Engineer: This site on acylphosphatase mixes exposed hydrophobic side chains with acidic groups and open backbone. How does an antibody cover the greasy parts while satisfying the polar ones?

The target is: MNEEKRVEIKVFGLVQGVFFRASTRDVGRKLGLKGTVRNMNDGSVEIIAEGTEEKLSKLIKFAKQGPPSAEVYDVQVTWIQAKGDMTYFGISF

The starting Fv is: VH: QVQLVQSGAEVKKPGASVKVSCKASGYTFTGYGINWMRQAPGQGLEWMGWINPNTGNKTYADKFQGRVTFTLDTSISTAYMELSRLRSDDTAVYYCARLPTLREGRDYWGQGTLVTVSS VL: DVVMTQSPLSLPVTLGQPASISCRSSQSVLSSNGKNLLHWYLQKPGQSPQLLIYLGSNRFSGVPDRFSGSGSGTDFTLKISRVEAEDVGVYYCMQVHENLYTFGQGTKLEIK

Backbone model:
């Protein structure tokens, strides 16, 4: 049984106003992950997710690519211990 | 054709504020970020920050945090940069620009706005 | 914050001779998709900056092929194979890291 983990992902680039949050939510839900995605004031997108390492790695792969309208410059990933405080994947404001 | 047209030169006293406009034409205004730069006489280019016209989100360079404000009027495709508490070393040409992206290897610069701060 | 260092800061060149300008970044500008977020500009006297090279090595439309960019990660070079009188001005590198932009100090190219 795979241990649950937590990832904090910060996505830089032309990533706001390009359906990034909606696409991330849909990918997260399809993977069965719990988490949230939001626009940050610095122009980045923040993704926080919990699940198995395998599923989280698939989410990170999506974040590095982004939806078709996005241009991802960089992705910073921080792995931490799962806290168990997240709900099904949604957009946060 | 894409154009960024800036407001005219200004002369200000120390302690005042200045607001420079940047009117965009020839493209979908909300589709591209607007960057602000300045260049003091005889000095290099300095990035001041960026605003997303679609979301209103903005990033200010640390040097200008607390003194600069970016705003928009999307109904007239115009971006604004306001710099407050002016000092003599704020004398510079101020530029707005669309800078190159990963998908688009082109940029567009406004003509520049000279702001002179003197007693 | 990223620091961009250009060298030389002053570059006198004889017409027809090659010129080379270096730009070093304190942090890598290589994006997660393998492209360098570094650009070169020329600012001729009295003009707005004009794009020469984007994404490390791509020549902007209309820029003569005597201009070339190379390098990756932290170290970048702009080369002019044969300097012409119209090349006079100040050259800047510019990078993007974490949605923050930084210009180098500039290199003033002059004909000696």

Analyst: Every structure and binding change here is computed from modelled interfaces, not measured. Numbering is sequential along each chain. Binder residues are marked heavy or light; the others are the target's.

Engineer: The first step is heavy N54T with heavy L102Y. The asparagine grazes G17; the leucine lies against E71 and Y73, its backbone hydrogen-bonding to E71. Does the variant outperform the start?

Analyst: No, it is predicted to underperform. No reliable pose emerges to explain why.

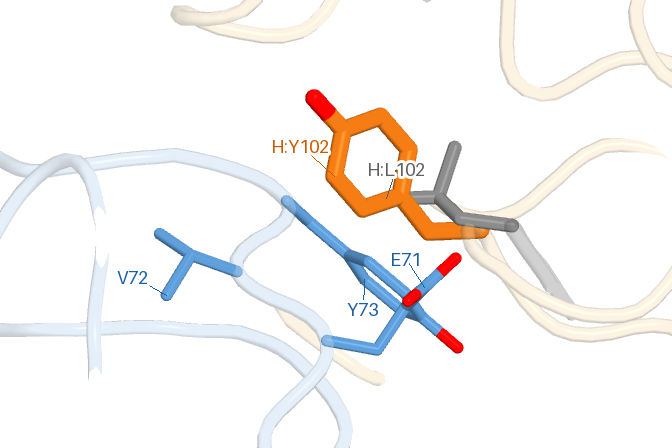
Heavy L102Y near E71, V72 and Y73, with the old side chain gray, the new orange and target residues blue. In every panel, a dashed line is a polar contact in that particular model; only those that persist from model to model count as bonds in the text.

Engineer: Heavy N52 brushes Q16. Is the target bound less tightly after heavy N52Q, N54L and L102F?

Analyst: Yes, less tightly in the model, with an uncertain pose. An aromatic ring may fit poorly at heavy 102, but neither step isolates it.

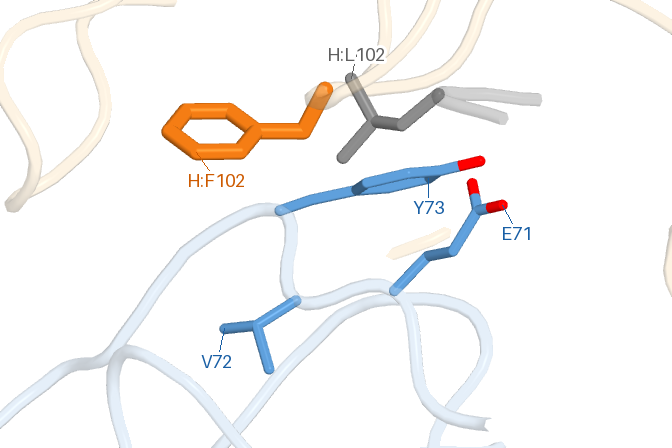
Heavy L102F near E71, V72 and Y73.

Engineer: Heavy T59 hydrogen-bonds to the D42 backbone. Is it correct that heavy N54P with T59S outperforms the start?

Analyst: Incorrect; predicted binding declines. Proline may distort the loop, though no dependable pose shows that.

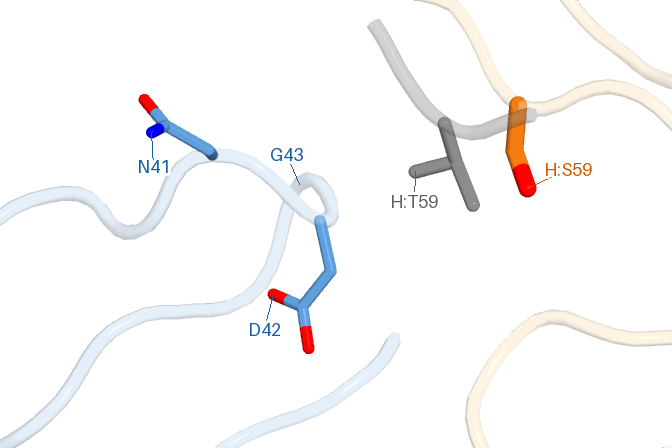
Heavy T59S near N41, D42 and G43.

Engineer: Heavy E104 grazes E71, and light N33 hydrogen-bonds to the V72 backbone. Would skipping heavy E104R with light N33L mean missing a better binder?

Analyst: Yes, it is predicted to bind better and becomes the incumbent, the design that further mutations build on. Light L33 nestles against K64, V72 and Y73, while heavy R104 only skims E71. The new packing plausibly outweighs the losses, which include heavy R103's salt bridge to E71, but the mutations share the credit.

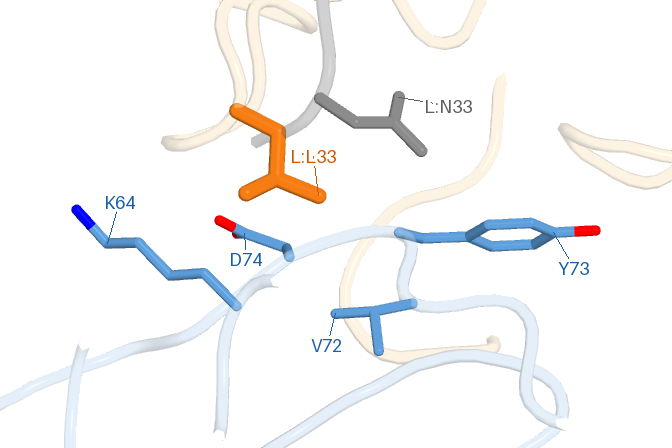
Light N33L near K64, V72, Y73 and D74.

Engineer: Heavy N54 now touches G17 and heavy T55 touches Q16, each with a hydrogen bond. Tighter or looser after heavy N54K and T55A?

Analyst: Tighter, by prediction, and both carry forward. The alanine still rests on Q16, and the lysine hardly reaches G17. Those hydrogen bonds seem dispensable, but the contacts don't explain the gain.

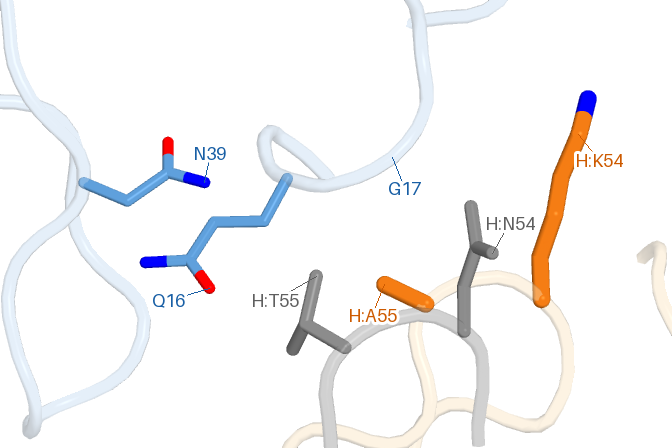
Heavy T55A and N54K near Q16, G17 and N39.

Engineer: Heavy A55 sits against Q16, and heavy R103 meets E71 through packing and a backbone hydrogen bond. Up, down or flat for heavy A55Y with R103W?

Analyst: Predicted binding goes far down, with no trustworthy pose. Two bulky rings may crowd the interface.

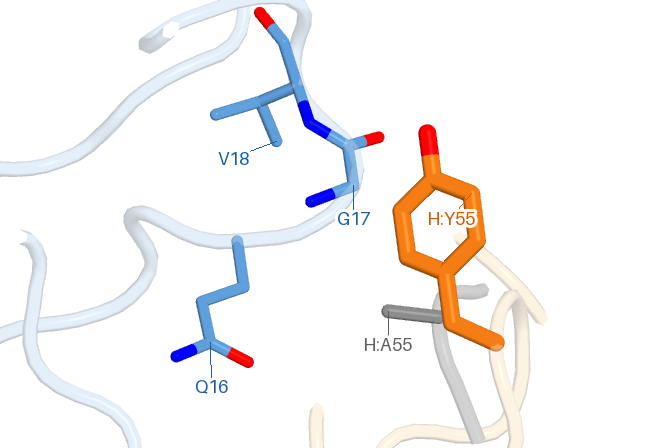
Heavy A55Y, laid onto the earlier design's pose, near Q16, G17 and V18.

Engineer: Light L33 covers K64, V72 and Y73; light E98 lies on F12 and hydrogen-bonds to Q76. Does light L33G with E98D outperform the incumbent?

Analyst: No, it is predicted to underperform badly, and its pose is unresolved. Glycine presumably gives up the packing, and aspartate may suit F12 poorly.

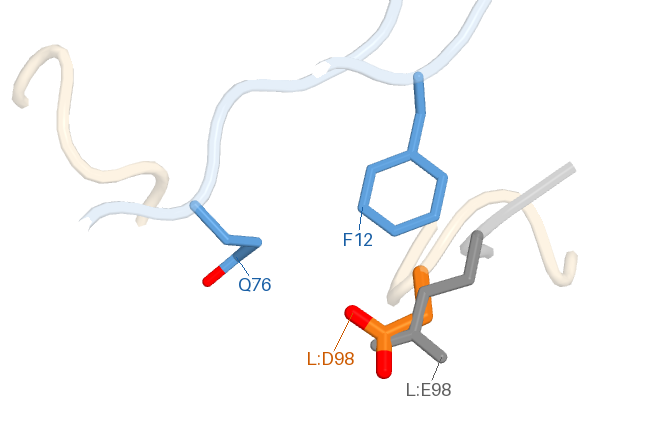
Light E98D near F12 and Q76.

Engineer: Light N99 also lies on F12, and hydrogen-bonds to the G13 and D42 backbones. Is binding less tight after light E98F and N99L?

Analyst: Yes, far less tight in the model. No pose is convincing, but neither new side chain can hydrogen-bond, which is a likely cost.

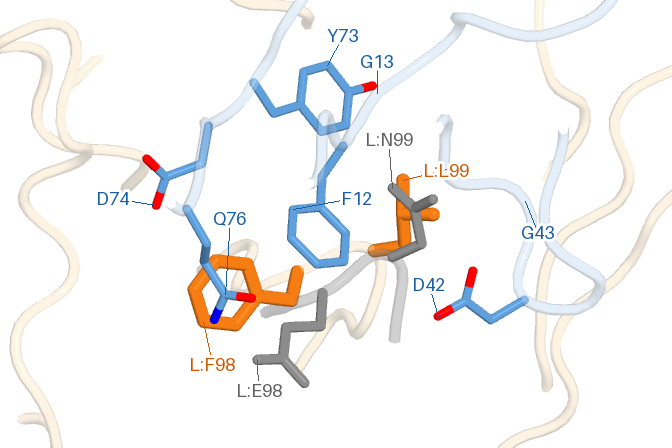
Light N99L and E98F near F12, G13, D42 and Q76.

Engineer: Heavy K58 grazes N41, and light E98 still meets F12 and Q76. Is it correct that heavy K58S with light E98N outperforms the incumbent?

Analyst: Correct, as computed, so both stay. Light N98 keeps both contacts, heavy S58 remains marginal, and heavy N52 gains packing against L14. A neutral amide may suit this acidic surface better than a carboxylate, though its effect isn't isolated.

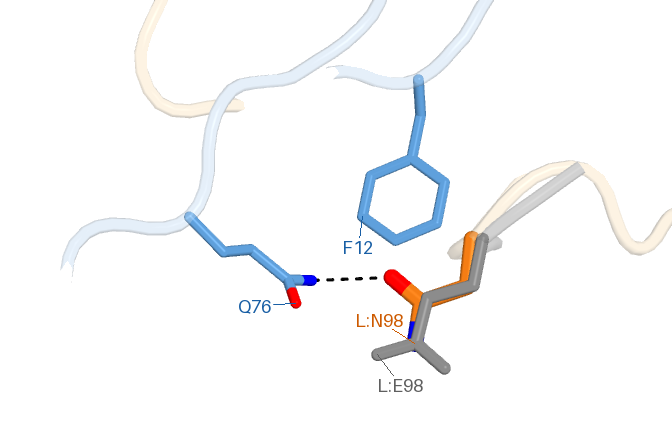
Light E98N near F12 and Q76.

Engineer: Heavy W50 covers L14, heavy T101 touches and hydrogen-bonds to E71, and heavy L102 rests on Y73. Would dropping the heavy W50I, T101F and L102G variant mean missing a better binder?

Analyst: No, drop it; modelled binding declines. The phenylalanine reaches L14, E71 and Y73, but the isoleucine loses L14 and the glycine offers almost nothing. The ring apparently cannot repay those losses.

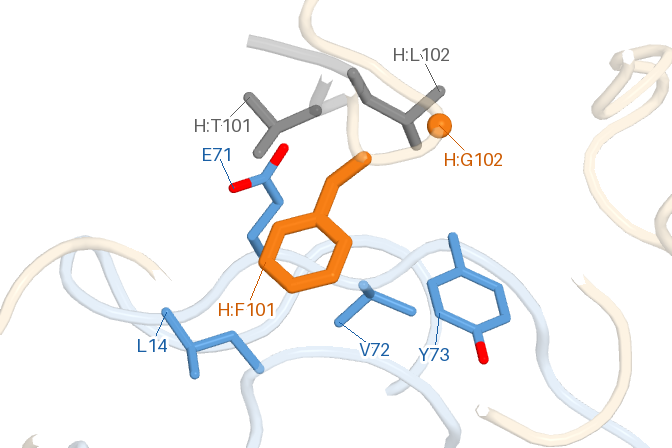
Heavy T101F and L102G near L14, E71, V72 and Y73.

Engineer: Light L37 only brushes Y73, while heavy T101 holds E71. Tighter or looser after heavy T101P with light L37N?

Analyst: Looser, by prediction. Light N37 hydrogen-bonds to the Y73 backbone, but proline loses the bond to E71. Heavy W50 also leaves L14, and heavy R103 releases the A70 backbone, so the cost may be spread out.

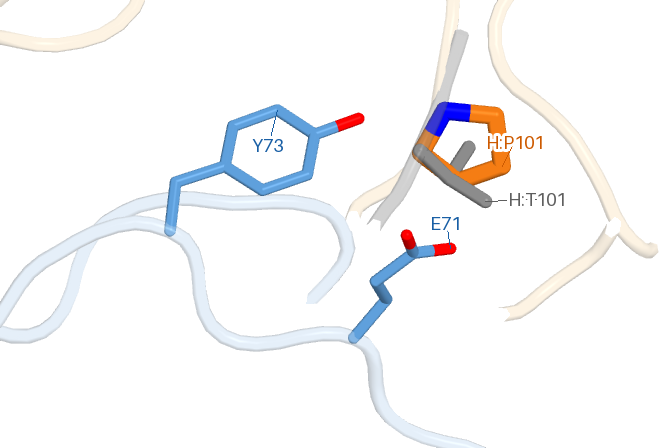
Heavy T101P near E71 and Y73.

Engineer: Heavy R103 joins heavy T101 against E71 and hydrogen-bonds to the P68 and A70 backbones. Up, down or flat for heavy T101V with R103N?

Analyst: Down, in the model. Valine contacts E71 and Y73 without a hydrogen bond, and asparagine makes no lasting contact, probably because it lacks arginine's reach.

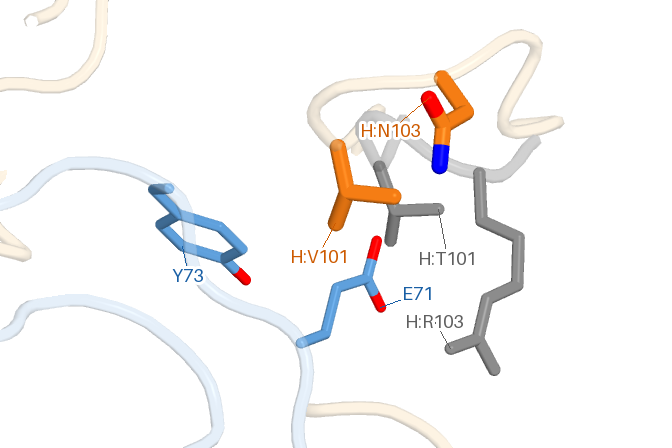
Heavy R103N and T101V near E71 and Y73, with the old binder laid onto the new pose.

Engineer: Heavy P100 skims Y73; light S31 hydrogen-bonds to that residue's backbone and touches D74. Does heavy P100W with light S31M outperform the incumbent?

Analyst: No, it is expected to underperform. Tryptophan still only skims Y73, and methionine keeps D74 but loses the bond. The extra bulk seems to buy nothing.

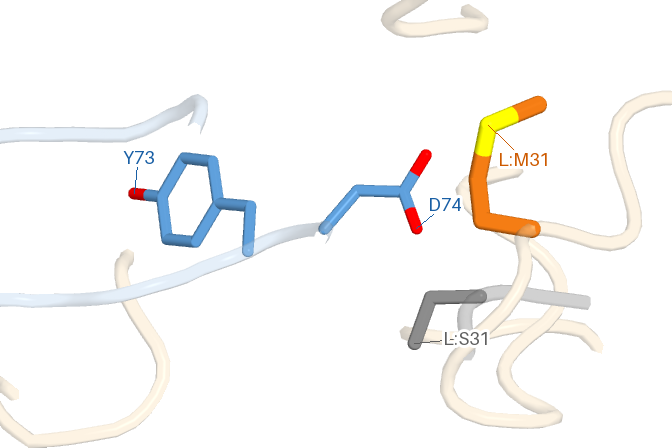
Light S31M near Y73 and D74.

Engineer: Heavy A55 meets Q16, heavy L102 meets Y73, and light L33 spans K64, V72 and Y73. Is binding less tight after heavy A55D, heavy L102F and light L33D?

Analyst: Yes, far less tight by prediction, with no settled pose. Placing carboxylates at packing positions on an acidic site is probably costly, and the ring may contribute.

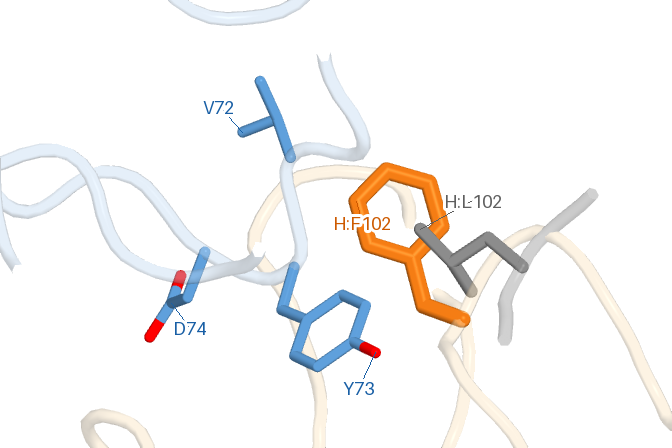
Heavy L102F, laid onto the earlier design's pose, near V72, Y73 and D74.

Engineer: Heavy G31 grazes L14, light S31 engages Y73 and D74, and light L37 brushes Y73. Is it correct that heavy G31D with light S31T and L37N outperforms the incumbent?

Analyst: Correct; predicted binding improves, and all three stay. Threonine keeps D74 without the Y73 bond, the other two remain peripheral, and heavy N57 loses its bond to Q16. These contacts leave the gain unexplained.

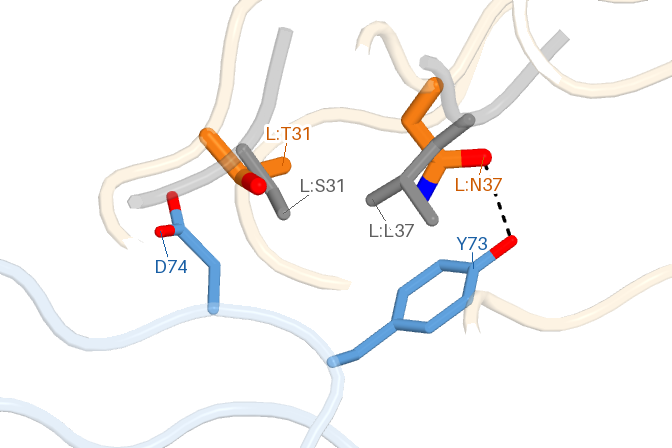
Light S31T and L37N near Y73 and D74.

Engineer: Heavy G56 has no stable contact, heavy T101 bonds to E71 and touches Y73, and light Y101 grazes Y73. Would skipping heavy G56R, heavy T101P and light Y101F mean missing a better binder?

Analyst: Yes, keep them; modelled binding improves. None of the new residues holds a contact, but heavy N57 regains its Q16 bond and heavy P100 settles against Y73. The benefit may come through loop shape. Heavy T101P also appears in a losing step, so its company seems to matter.

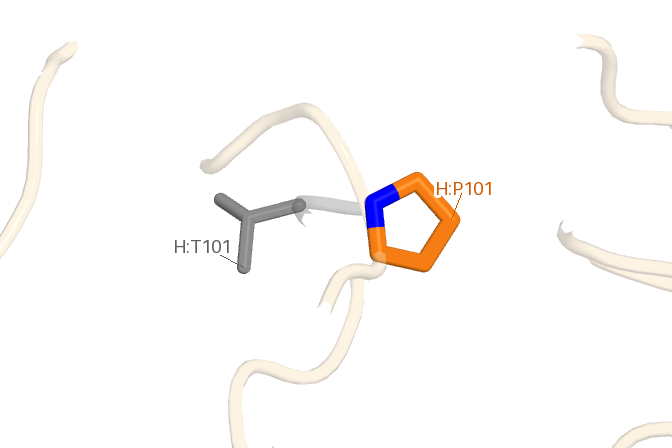
Heavy T101P, with the old binder laid onto the new pose and no target residue close enough to draw.

Engineer: Which design is best overall?

Analyst: This incumbent, with a confidently modelled interface and far better predicted binding than the start: VH: QVQLVQSGAEVKKPGASVKVSCKASGYTFTDYGINWMRQAPGQGLEWMGWINPKARNSTYADKFQGRVTFTLDTSISTAYMELSRLRSDDTAVYYCARLPPLRRGRDYWGQGTLVTVSS VL: DVVMTQSPLSLPVTLGQPASISCRSSQSVLTSLGKNNLHWYLQKPGQSPQLLIYLGSNRFSGVPDRFSGSGSGTDFTLKISRVEAEDVGVYYCMQVHNNLFTFGQGTKLEIK

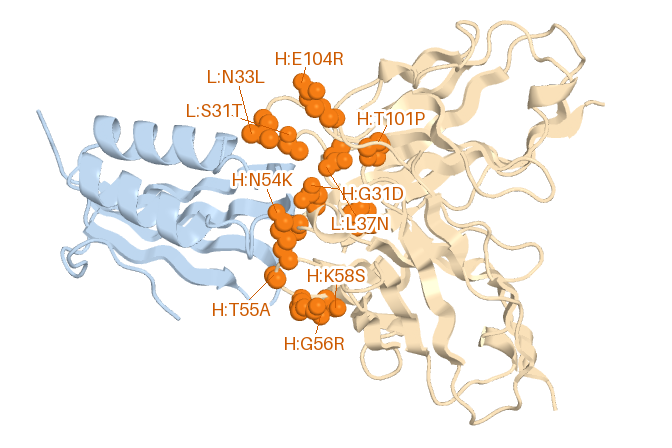
The final complex, target pale blue and binder pale orange, with side chains that differ from the start as orange spheres.

Engineer: What does this target want from a binder?

Analyst: The predictions favor nonpolar cover: light L33 on K64 and V72, heavy P100, heavy L102 and light V96 around Y73, and heavy W50 on L14. They favor amides where hydrogen bonds are available: light N98 and N99 lie on F12 while bonding to Q76 and the G13 and D42 backbones, and heavy N52 and N57 engage Q16. Small polar light T31 and S32 suit D74, compact heavy A55 suits Q16, and long, positive heavy R103 suits E71.

They disfavor aromatics at heavy 55, 102 or 103, glycine at heavy 102, glycine or aspartate at light 33, and hydrophobic replacements at light 98 and 99. Every step combines mutations, so each single-position preference remains an inference.